# Sequence edits in a minibinder against a DUF1428 domain-containing protein

The target is a DUF1428 domain-containing protein from Sphingomonadales.

Target sequence: MSYIDGFVVPVPKGNKERYQELAARAAPIFLEHGALRMVECWGNDVPVGKVNDFRTSVIAEEGEDVVFSWIEWPDKATRDAGQEKVMNDPRMQEDGEPPFSGARMIYGGFDVMLDQKA

Starting binder sequence: GYKLNFFGEFLSRMVVHRVREKLDDESPEEVAEYVAKHLTRKVMEDLLEFIKNDKDFMRSQGFTDKEIDALIRLLEEKLQ

Predicted complex (target, then binder):
């Protein structure tokens, strides 16, 4: 069974391209350390929830959109080992201001309960 | 407020989560040795700065003040 790291990230609209460039640099690092796939999605049709929604989950501010992304791993053991190697990879140590809020983003690890394909 | 590099706050949150899990079974000294062996100097420096600047977050993750102070002291020793 595969294992998923999931992310929701609030990103200023003007930083969309910077965020995509960042993701493009990060993806090979995760793949080299055992990830199978990385998908990054810019919010297009994000409904306002009655109680909660993707925007409120990250306290998205006026002028921000939401990214929904995930990393697929073969299993949790590979993810745990790979995540540790990514944390230490010098390519993850870039200087400068991030294009998003690291404090407001959310993330977690998820066991796959159902994996059906067309 | 303080500023971390592009991934620094995210990575620091990931490291803190792993440290919290390890403290379920290991002493602060054992965890600090793990950190020193498995994290680069730069990552340790970012982690130390994160912990010093956001002790409320550390408490919210279940760390006691004694554990926070021990981690700071031990990381400072490793970075000497």

All structures and binding outcomes described here come from computation rather than experiment.

## Trial 1: R13->L

Binder R13, in helix 1, hydrogen-bonds to the backbone of target G102 and M105, and meets target Y107 through both packing and a hydrogen bond from its own backbone. Replacing it with leucine is predicted to be deleterious. The leucine only grazes target M105, so the likely cost is the loss of these bonds with little packing in return. The starting design remains the parent sequence.

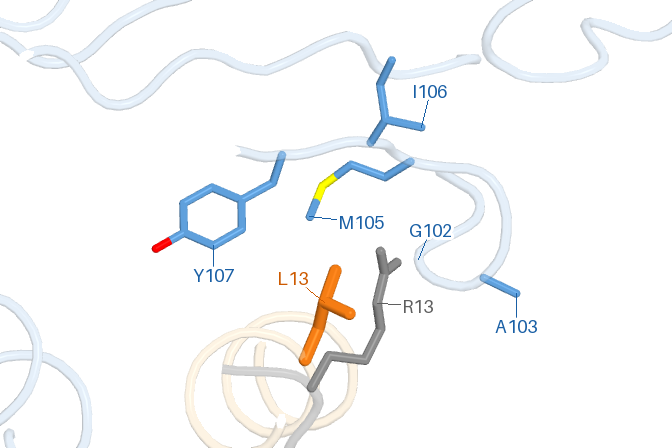
R13->L beside target G102, A103, M105 and Y107, with the old side chain in gray, the new one in orange and target residues in blue. The close-ups each come from a single predicted structure, whose polar contacts are dashed; the discussion ignores those that don't recur across predictions.

## Trial 2: R18->V/Y34->R/L39->F

Binder R18, in helix 1, hydrogen-bonds to target Q83 and the backbone of D80. Binder Y34, in helix 2, bonds to target E84, while binder loop residue L39 brushes target N88. Together the edits are predicted to be deleterious and are not kept. The complex cannot be modelled reliably; removal of the polar contacts may contribute, but no single edit can be blamed.

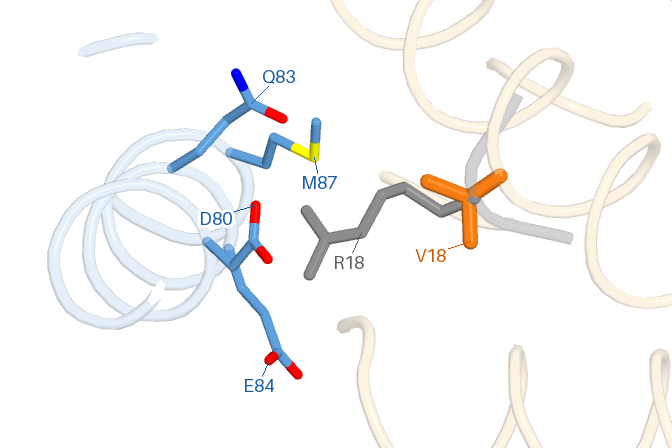
R18->V with target D80, Q83, E84 and M87.

## Trial 3: M14->F/T40->Q

Binder M14, in helix 1, lies against target Q83, M87 and Y107, and its backbone bonds to Y107. Binder loop residue T40 meets target N88 through packing and a backbone hydrogen bond. This pair is predicted to be deleterious, so the parent sequence stands. The new contacts are uncertain, though a rigid ring may fit poorly where flexible methionine sits.

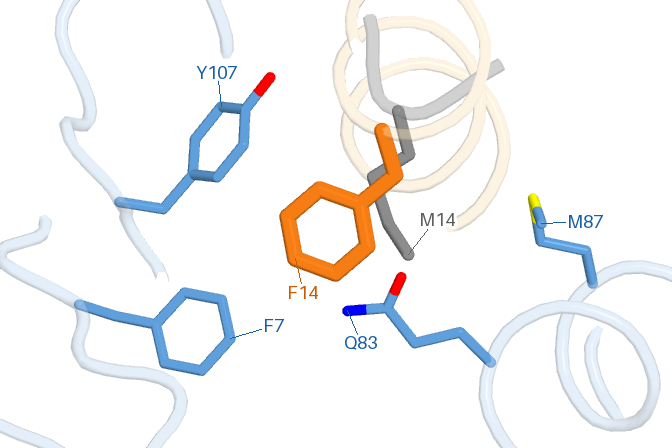
M14->F among target F7, Q83, M87 and Y107.

## Trial 4: F10->V/R18->V

In helix 1, binder F10 rests against target F7, M105 and Y107, and binder R18 bonds to target D80 and Q83. Shortening both to valine is predicted to be strongly deleterious, and the variant is dropped. No dependable binding geometry emerges. Losing aromatic packing and polar anchoring together is a plausible cause.

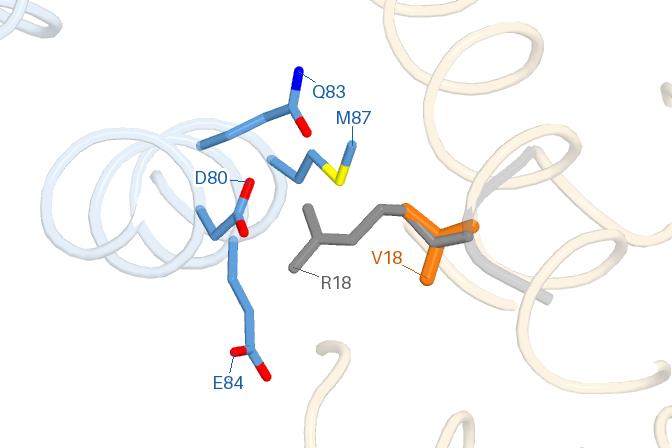
R18->V near target D80, Q83, E84 and M87.

## Trial 5: M14->W/H38->Y/L39->Y

Binder M14 contacts target Q83, M87 and Y107. Binder H38, in helix 2, leans on target E84 and bonds through its backbone to target N88, which binder L39 grazes. The combination is predicted to be deleterious and is set aside. The binder's placement is unresolved, so crowding by three larger aromatic side chains is only a possible explanation.

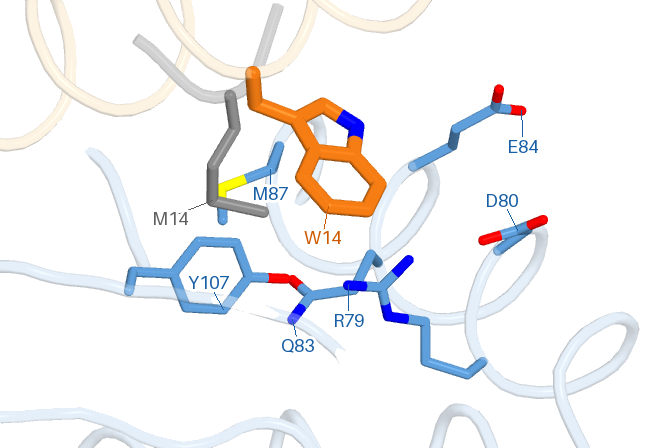
M14->W with target Q83, E84, M87 and Y107.

## Trial 6: F6->V

Binder F6, in the loop before helix 1, touches target L22, P98 and P99 and shares a backbone hydrogen bond with target E94. Valine here is predicted to be strongly beneficial, and the variant becomes the parent sequence.

Binder V6 sits against target L22, E94, G96 and P98, and its backbone now pairs with both E94 and G96. Binder L4 and N5 also gain hydrogen bonds to the target backbone, at G96 and E94 respectively. A small, β-branched side chain favors an extended chain and probably lets the two loops lie closer together.

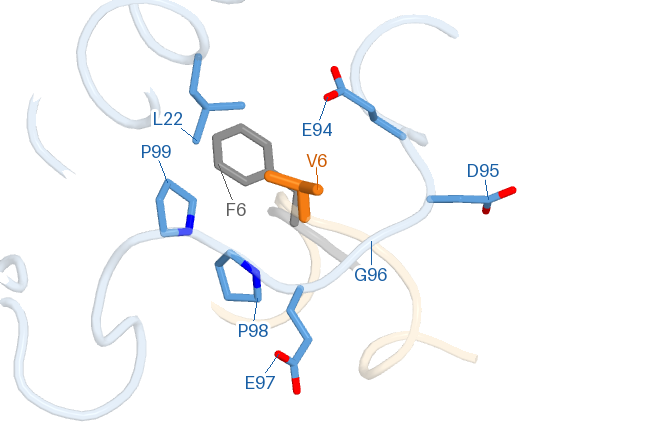
F6->V beside target L22 and the loop from E94 to P99.

## Trial 7: E9->L/H17->R/K42->G

In helix 1, binder E9 contacts target G102 and A103, and binder H17 just reaches target Y107. Binder K42, in helix 3, lies against target Q93. These edits are predicted to be strongly deleterious and are discarded. Without a trustworthy model of the complex, contacts cannot explain the result, although glycine generally destabilizes helices.

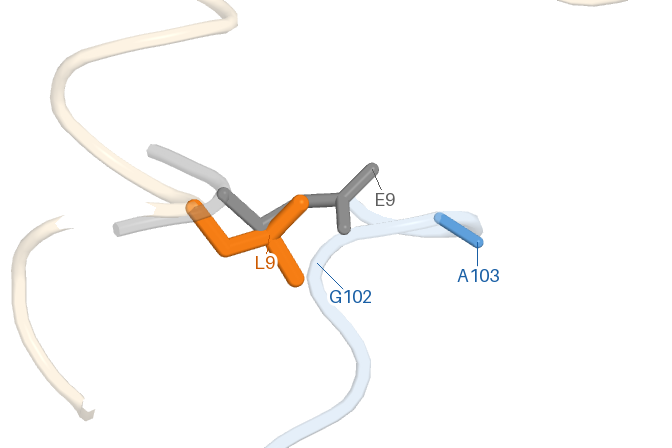
E9->L with target G102 and A103.

## Trial 8: F7->I

Binder F7, in helix 1, nestles against target L22, A26, M92 and E94. On its own, the change to isoleucine is predicted to be strongly deleterious, so phenylalanine stays. The variant has no reliably modelled position on the target. Since both residues are hydrophobic, the site probably depends on the ring's reach and flat shape; β-branching may also suit the helix less well.

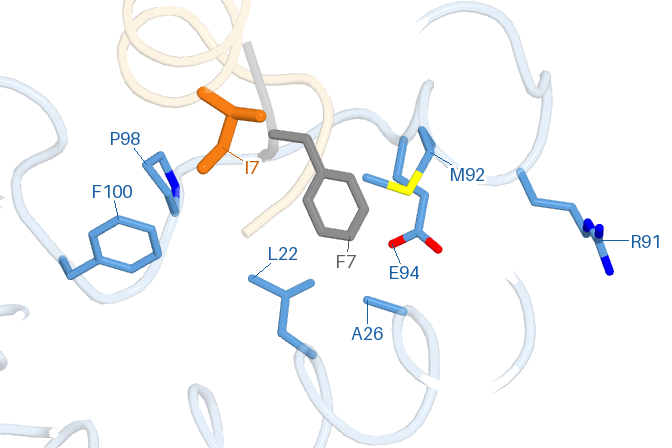
F7->I among target L22, A26, M92, E94 and F100.

## Trial 9: L4->P/R13->V

Binder loop residue L4 pairs its backbone with that of target G96. Binder R13 now bonds to the backbone of target G102, A103 and M105 and also contacts Y107. The double edit is predicted to be beneficial, and both changes enter the parent sequence.

Binder P4 keeps the backbone bond and adds packing with target E97, while binder V13 fits against target G102, M105 and Y107. Binder E9 gains a bond to the target G102 backbone and contacts with P98 and S101. Proline may stiffen the loop in a useful shape, and valine, unlike leucine in trial 1, offers packing in place of arginine's bonds. Their separate contributions are unknown.

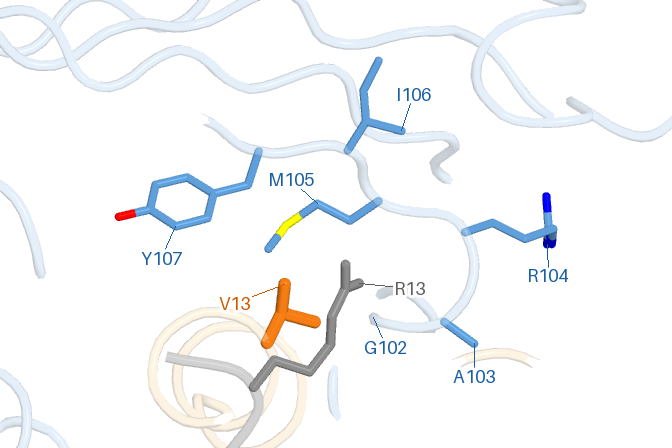
R13->V along target residues G102 to Y107.

## Trial 10: H38->L

In the parent sequence, binder H38 hydrogen-bonds to target E84 and, through its backbone, to N88. Leucine is predicted to be neutral and is not adopted. It lies against target E84 and M87, while binder T40 loses its bond to target N88. The added packing may roughly offset the lost polar contacts.

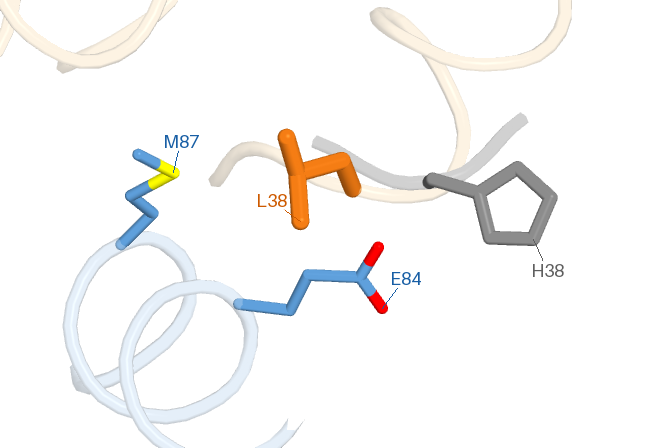
H38->L with target E84 and M87.

## Trial 11: D54->W

Binder D54 lies in a loop and touches target A103. The effect of tryptophan is predicted to be neutral, leaving the parent sequence unchanged. The much larger side chain still contacts only that alanine, which suggests that extra bulk finds little to cover here.

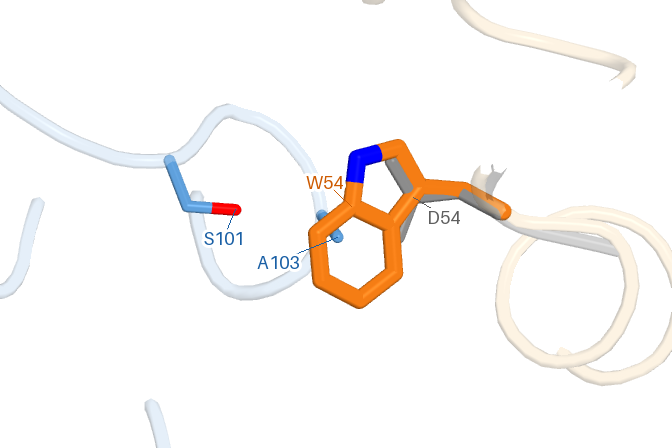
D54->W near target S101 and A103.

## Trial 12: V6->H/V13->Q/K42->S

Binder V6 contacts target L22, E94 and G96; binder V13 contacts target G102, M105 and Y107; and binder K42 meets target Q93. Changing all three is predicted to be strongly deleterious, and none is carried forward.

Binder H6 preserves the backbone pairing and adds bonds to target E94 and D95. Binder Q13 bonds to target G102 and Y107 but loses valine's packing, and binder S42 scarcely reaches target Q93. The salt bridge from binder R18 to target E84 also disappears. The new hydrogen bonds may not repay these losses and the cost of removing water from polar groups.

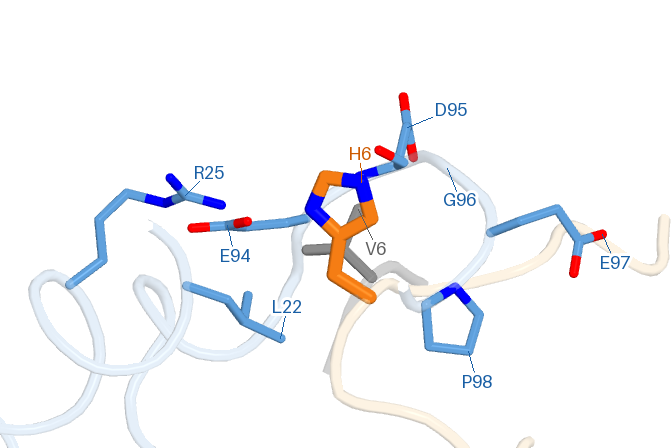
V6->H beside target L22, E94, D95, G96 and E97.

## Trial 13: V6->Y/V13->W/T40->Y

Binder V6 sits against target L22, E94 and G96, and binder V13 against target G102, M105 and Y107. Binder T40 bonds to target N88 and Q93. The three aromatic replacements are predicted to be strongly deleterious and are rejected.

Binder Y6 extends to target P99 and the backbone of target R18, binder W13 reaches target I106, and binder Y40 covers target N88 and Q93. These contacts do not readily explain the outcome. Bulk may shift the binder, as its L11 and F50 lose touch with target M87 and A103, respectively.

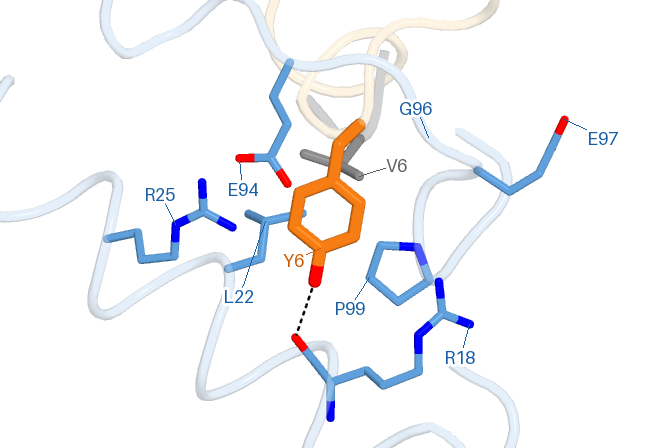
V6->Y with target R18, L22, E94, G96 and P99.

## Trial 14: V15->L/L39->F/D54->N

Binder V15, in helix 1, and binder loop residue L39 both touch target M87, while binder D54 touches target A103. This set is predicted to be beneficial and passes into the parent sequence.

Binder L15 stays on target M87, binder F39 spans target E84 and M87, and binder N54 makes only slight contact with target A103. Binder K3, F7 and F10 gain contacts with target D95, R25 and F100, respectively. Fuller hydrophobic coverage of target M87 is a plausible reason, but no edit is isolated, and L39->F also belongs to the deleterious set in trial 2.

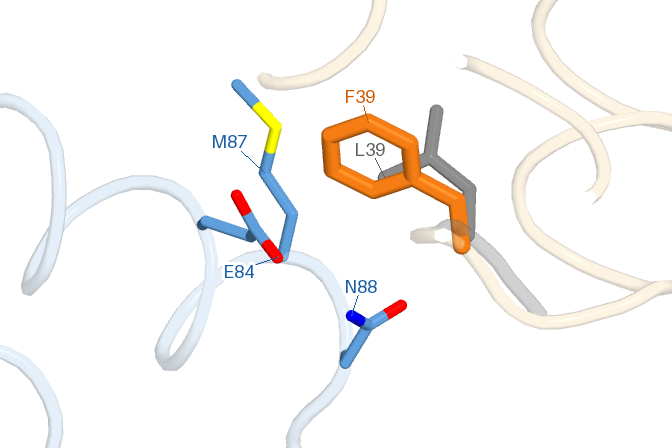
L39->F beside target E84, M87 and N88.

## Trial 15: N5->S/V6->P/V13->M

Binder loop residue N5 bonds to the backbone of target M92 and E94, binder V6 pairs with the backbone of target E94 and G96, and binder V13 touches target G102 and M105. The triple edit is predicted to be strongly deleterious, so the parent sequence is retained.

Those hydrogen bonds all vanish. Binder S5 merely touches target Q93, binder P6 touches target L22 and G96, and binder M13 trades packing for a backbone bond to target Y107. Proline has no backbone NH to donate, making disrupted loop pairing a likely contributor.

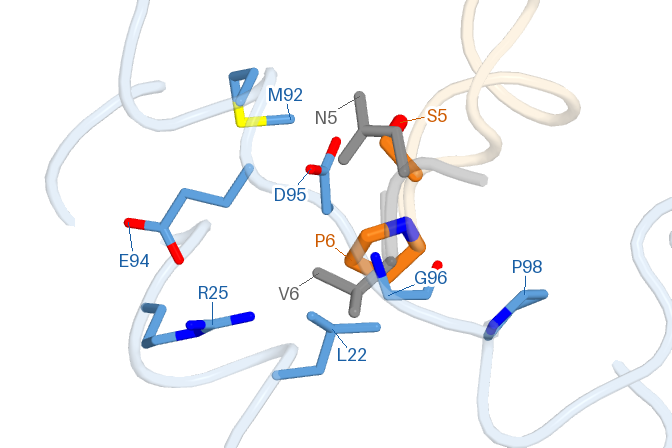
V6->P and N5->S with target L22, M92, E94 and G96.

## Trial 16: F57->N

Binder F57, in helix 4, rests on target A103. Asparagine in its place is predicted to be neutral and is not kept. It maintains the contact and adds a hydrogen bond to the alanine's backbone, suggesting that this position does not need an aromatic ring.

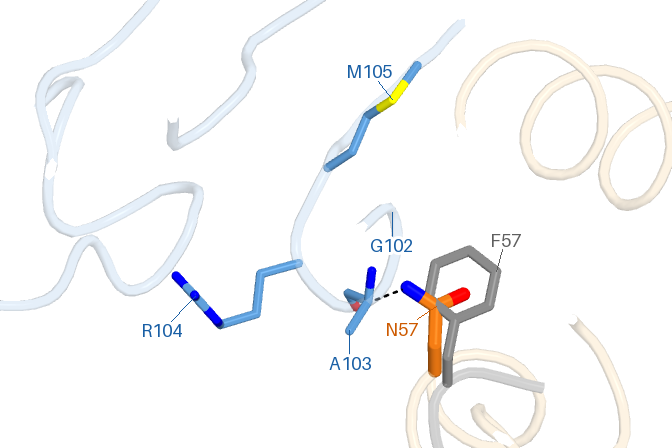
F57->N near target G102, A103, R104 and M105.

## Trial 17: L11->F

Binder L11, in helix 1, lies against target M87 and M92. Enlarging it to phenylalanine is predicted to be neutral, and leucine is retained. The ring keeps both contacts and reaches target V86, but binder L15 loses target M87 and binder F7 loses target R25. Packing appears to be redistributed with no net gain.

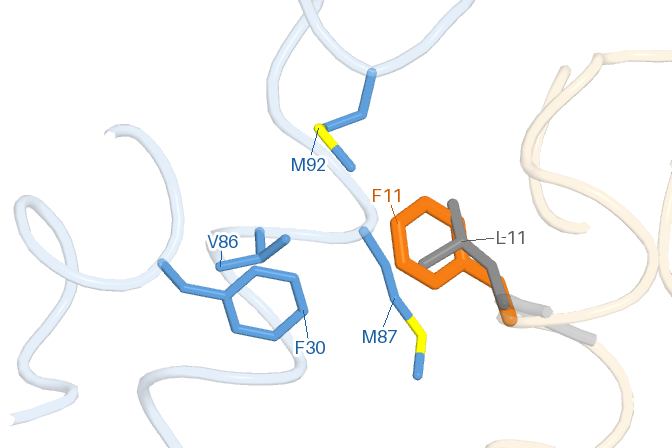
L11->F among target F30, V86, M87 and M92.

## Final design

The best design carries L4->P/F6->V/R13->V/V15->L/L39->F/D54->N. Relative to the start, these edits are together predicted to be strongly beneficial, and the interface is modelled with confidence.

Final binder sequence: GYKPNVFGEFLSVMLVHRVREKLDDESPEEVAEYVAKHFTRKVMEDLLEFIKNNKDFMRSQGFTDKEIDALIRLLEEKLQ

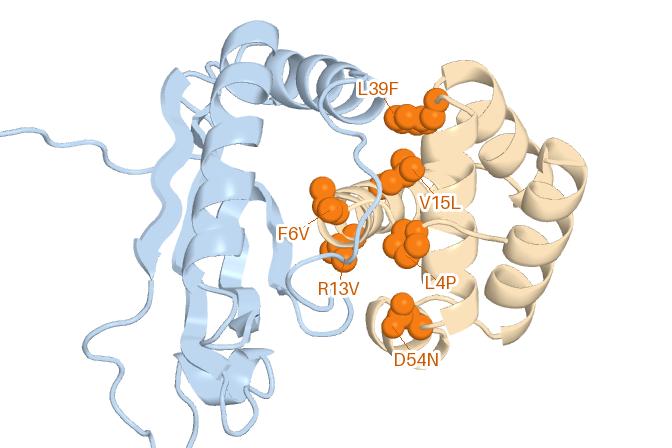
The final complex, with the target in pale blue, the binder in pale orange and side chains that differ from the start as orange spheres.

## What the predictions favor

The predictions favor a binder loop, at positions 4 to 6, that hydrogen-bonds to the backbone of target M92, E94 and G96. Compact valine at binder position 6 has the clearest support, while proline at 4 and asparagine at 5 are tested only alongside other edits.

Helix 1 supplies the hydrophobic center. Binder F7 places a ring against target L22 and M92, and binder F10 places another among target F7, F30, F100 and M105. Nonpolar side chains at binder positions 11, 14, 15 and 39 surround target M87. Beside them, binder R18, H38 and T40 provide polar contacts to target D80, Q83, E84 and N88. Binder positions 11, 38, 54 and 57 each tolerate the one replacement tested alone.

The predictions argue against isoleucine at binder position 7, and against removing arginine's bonds at 13 without compensating contacts. With less certainty, because the edits come in groups, they also disfavor histidine, tyrosine or proline at 6, aromatic residues at 14, and valine at 10 or 18. Above all, they favor side chains that fit the hydrophobic surface while leaving the two backbones free to pair.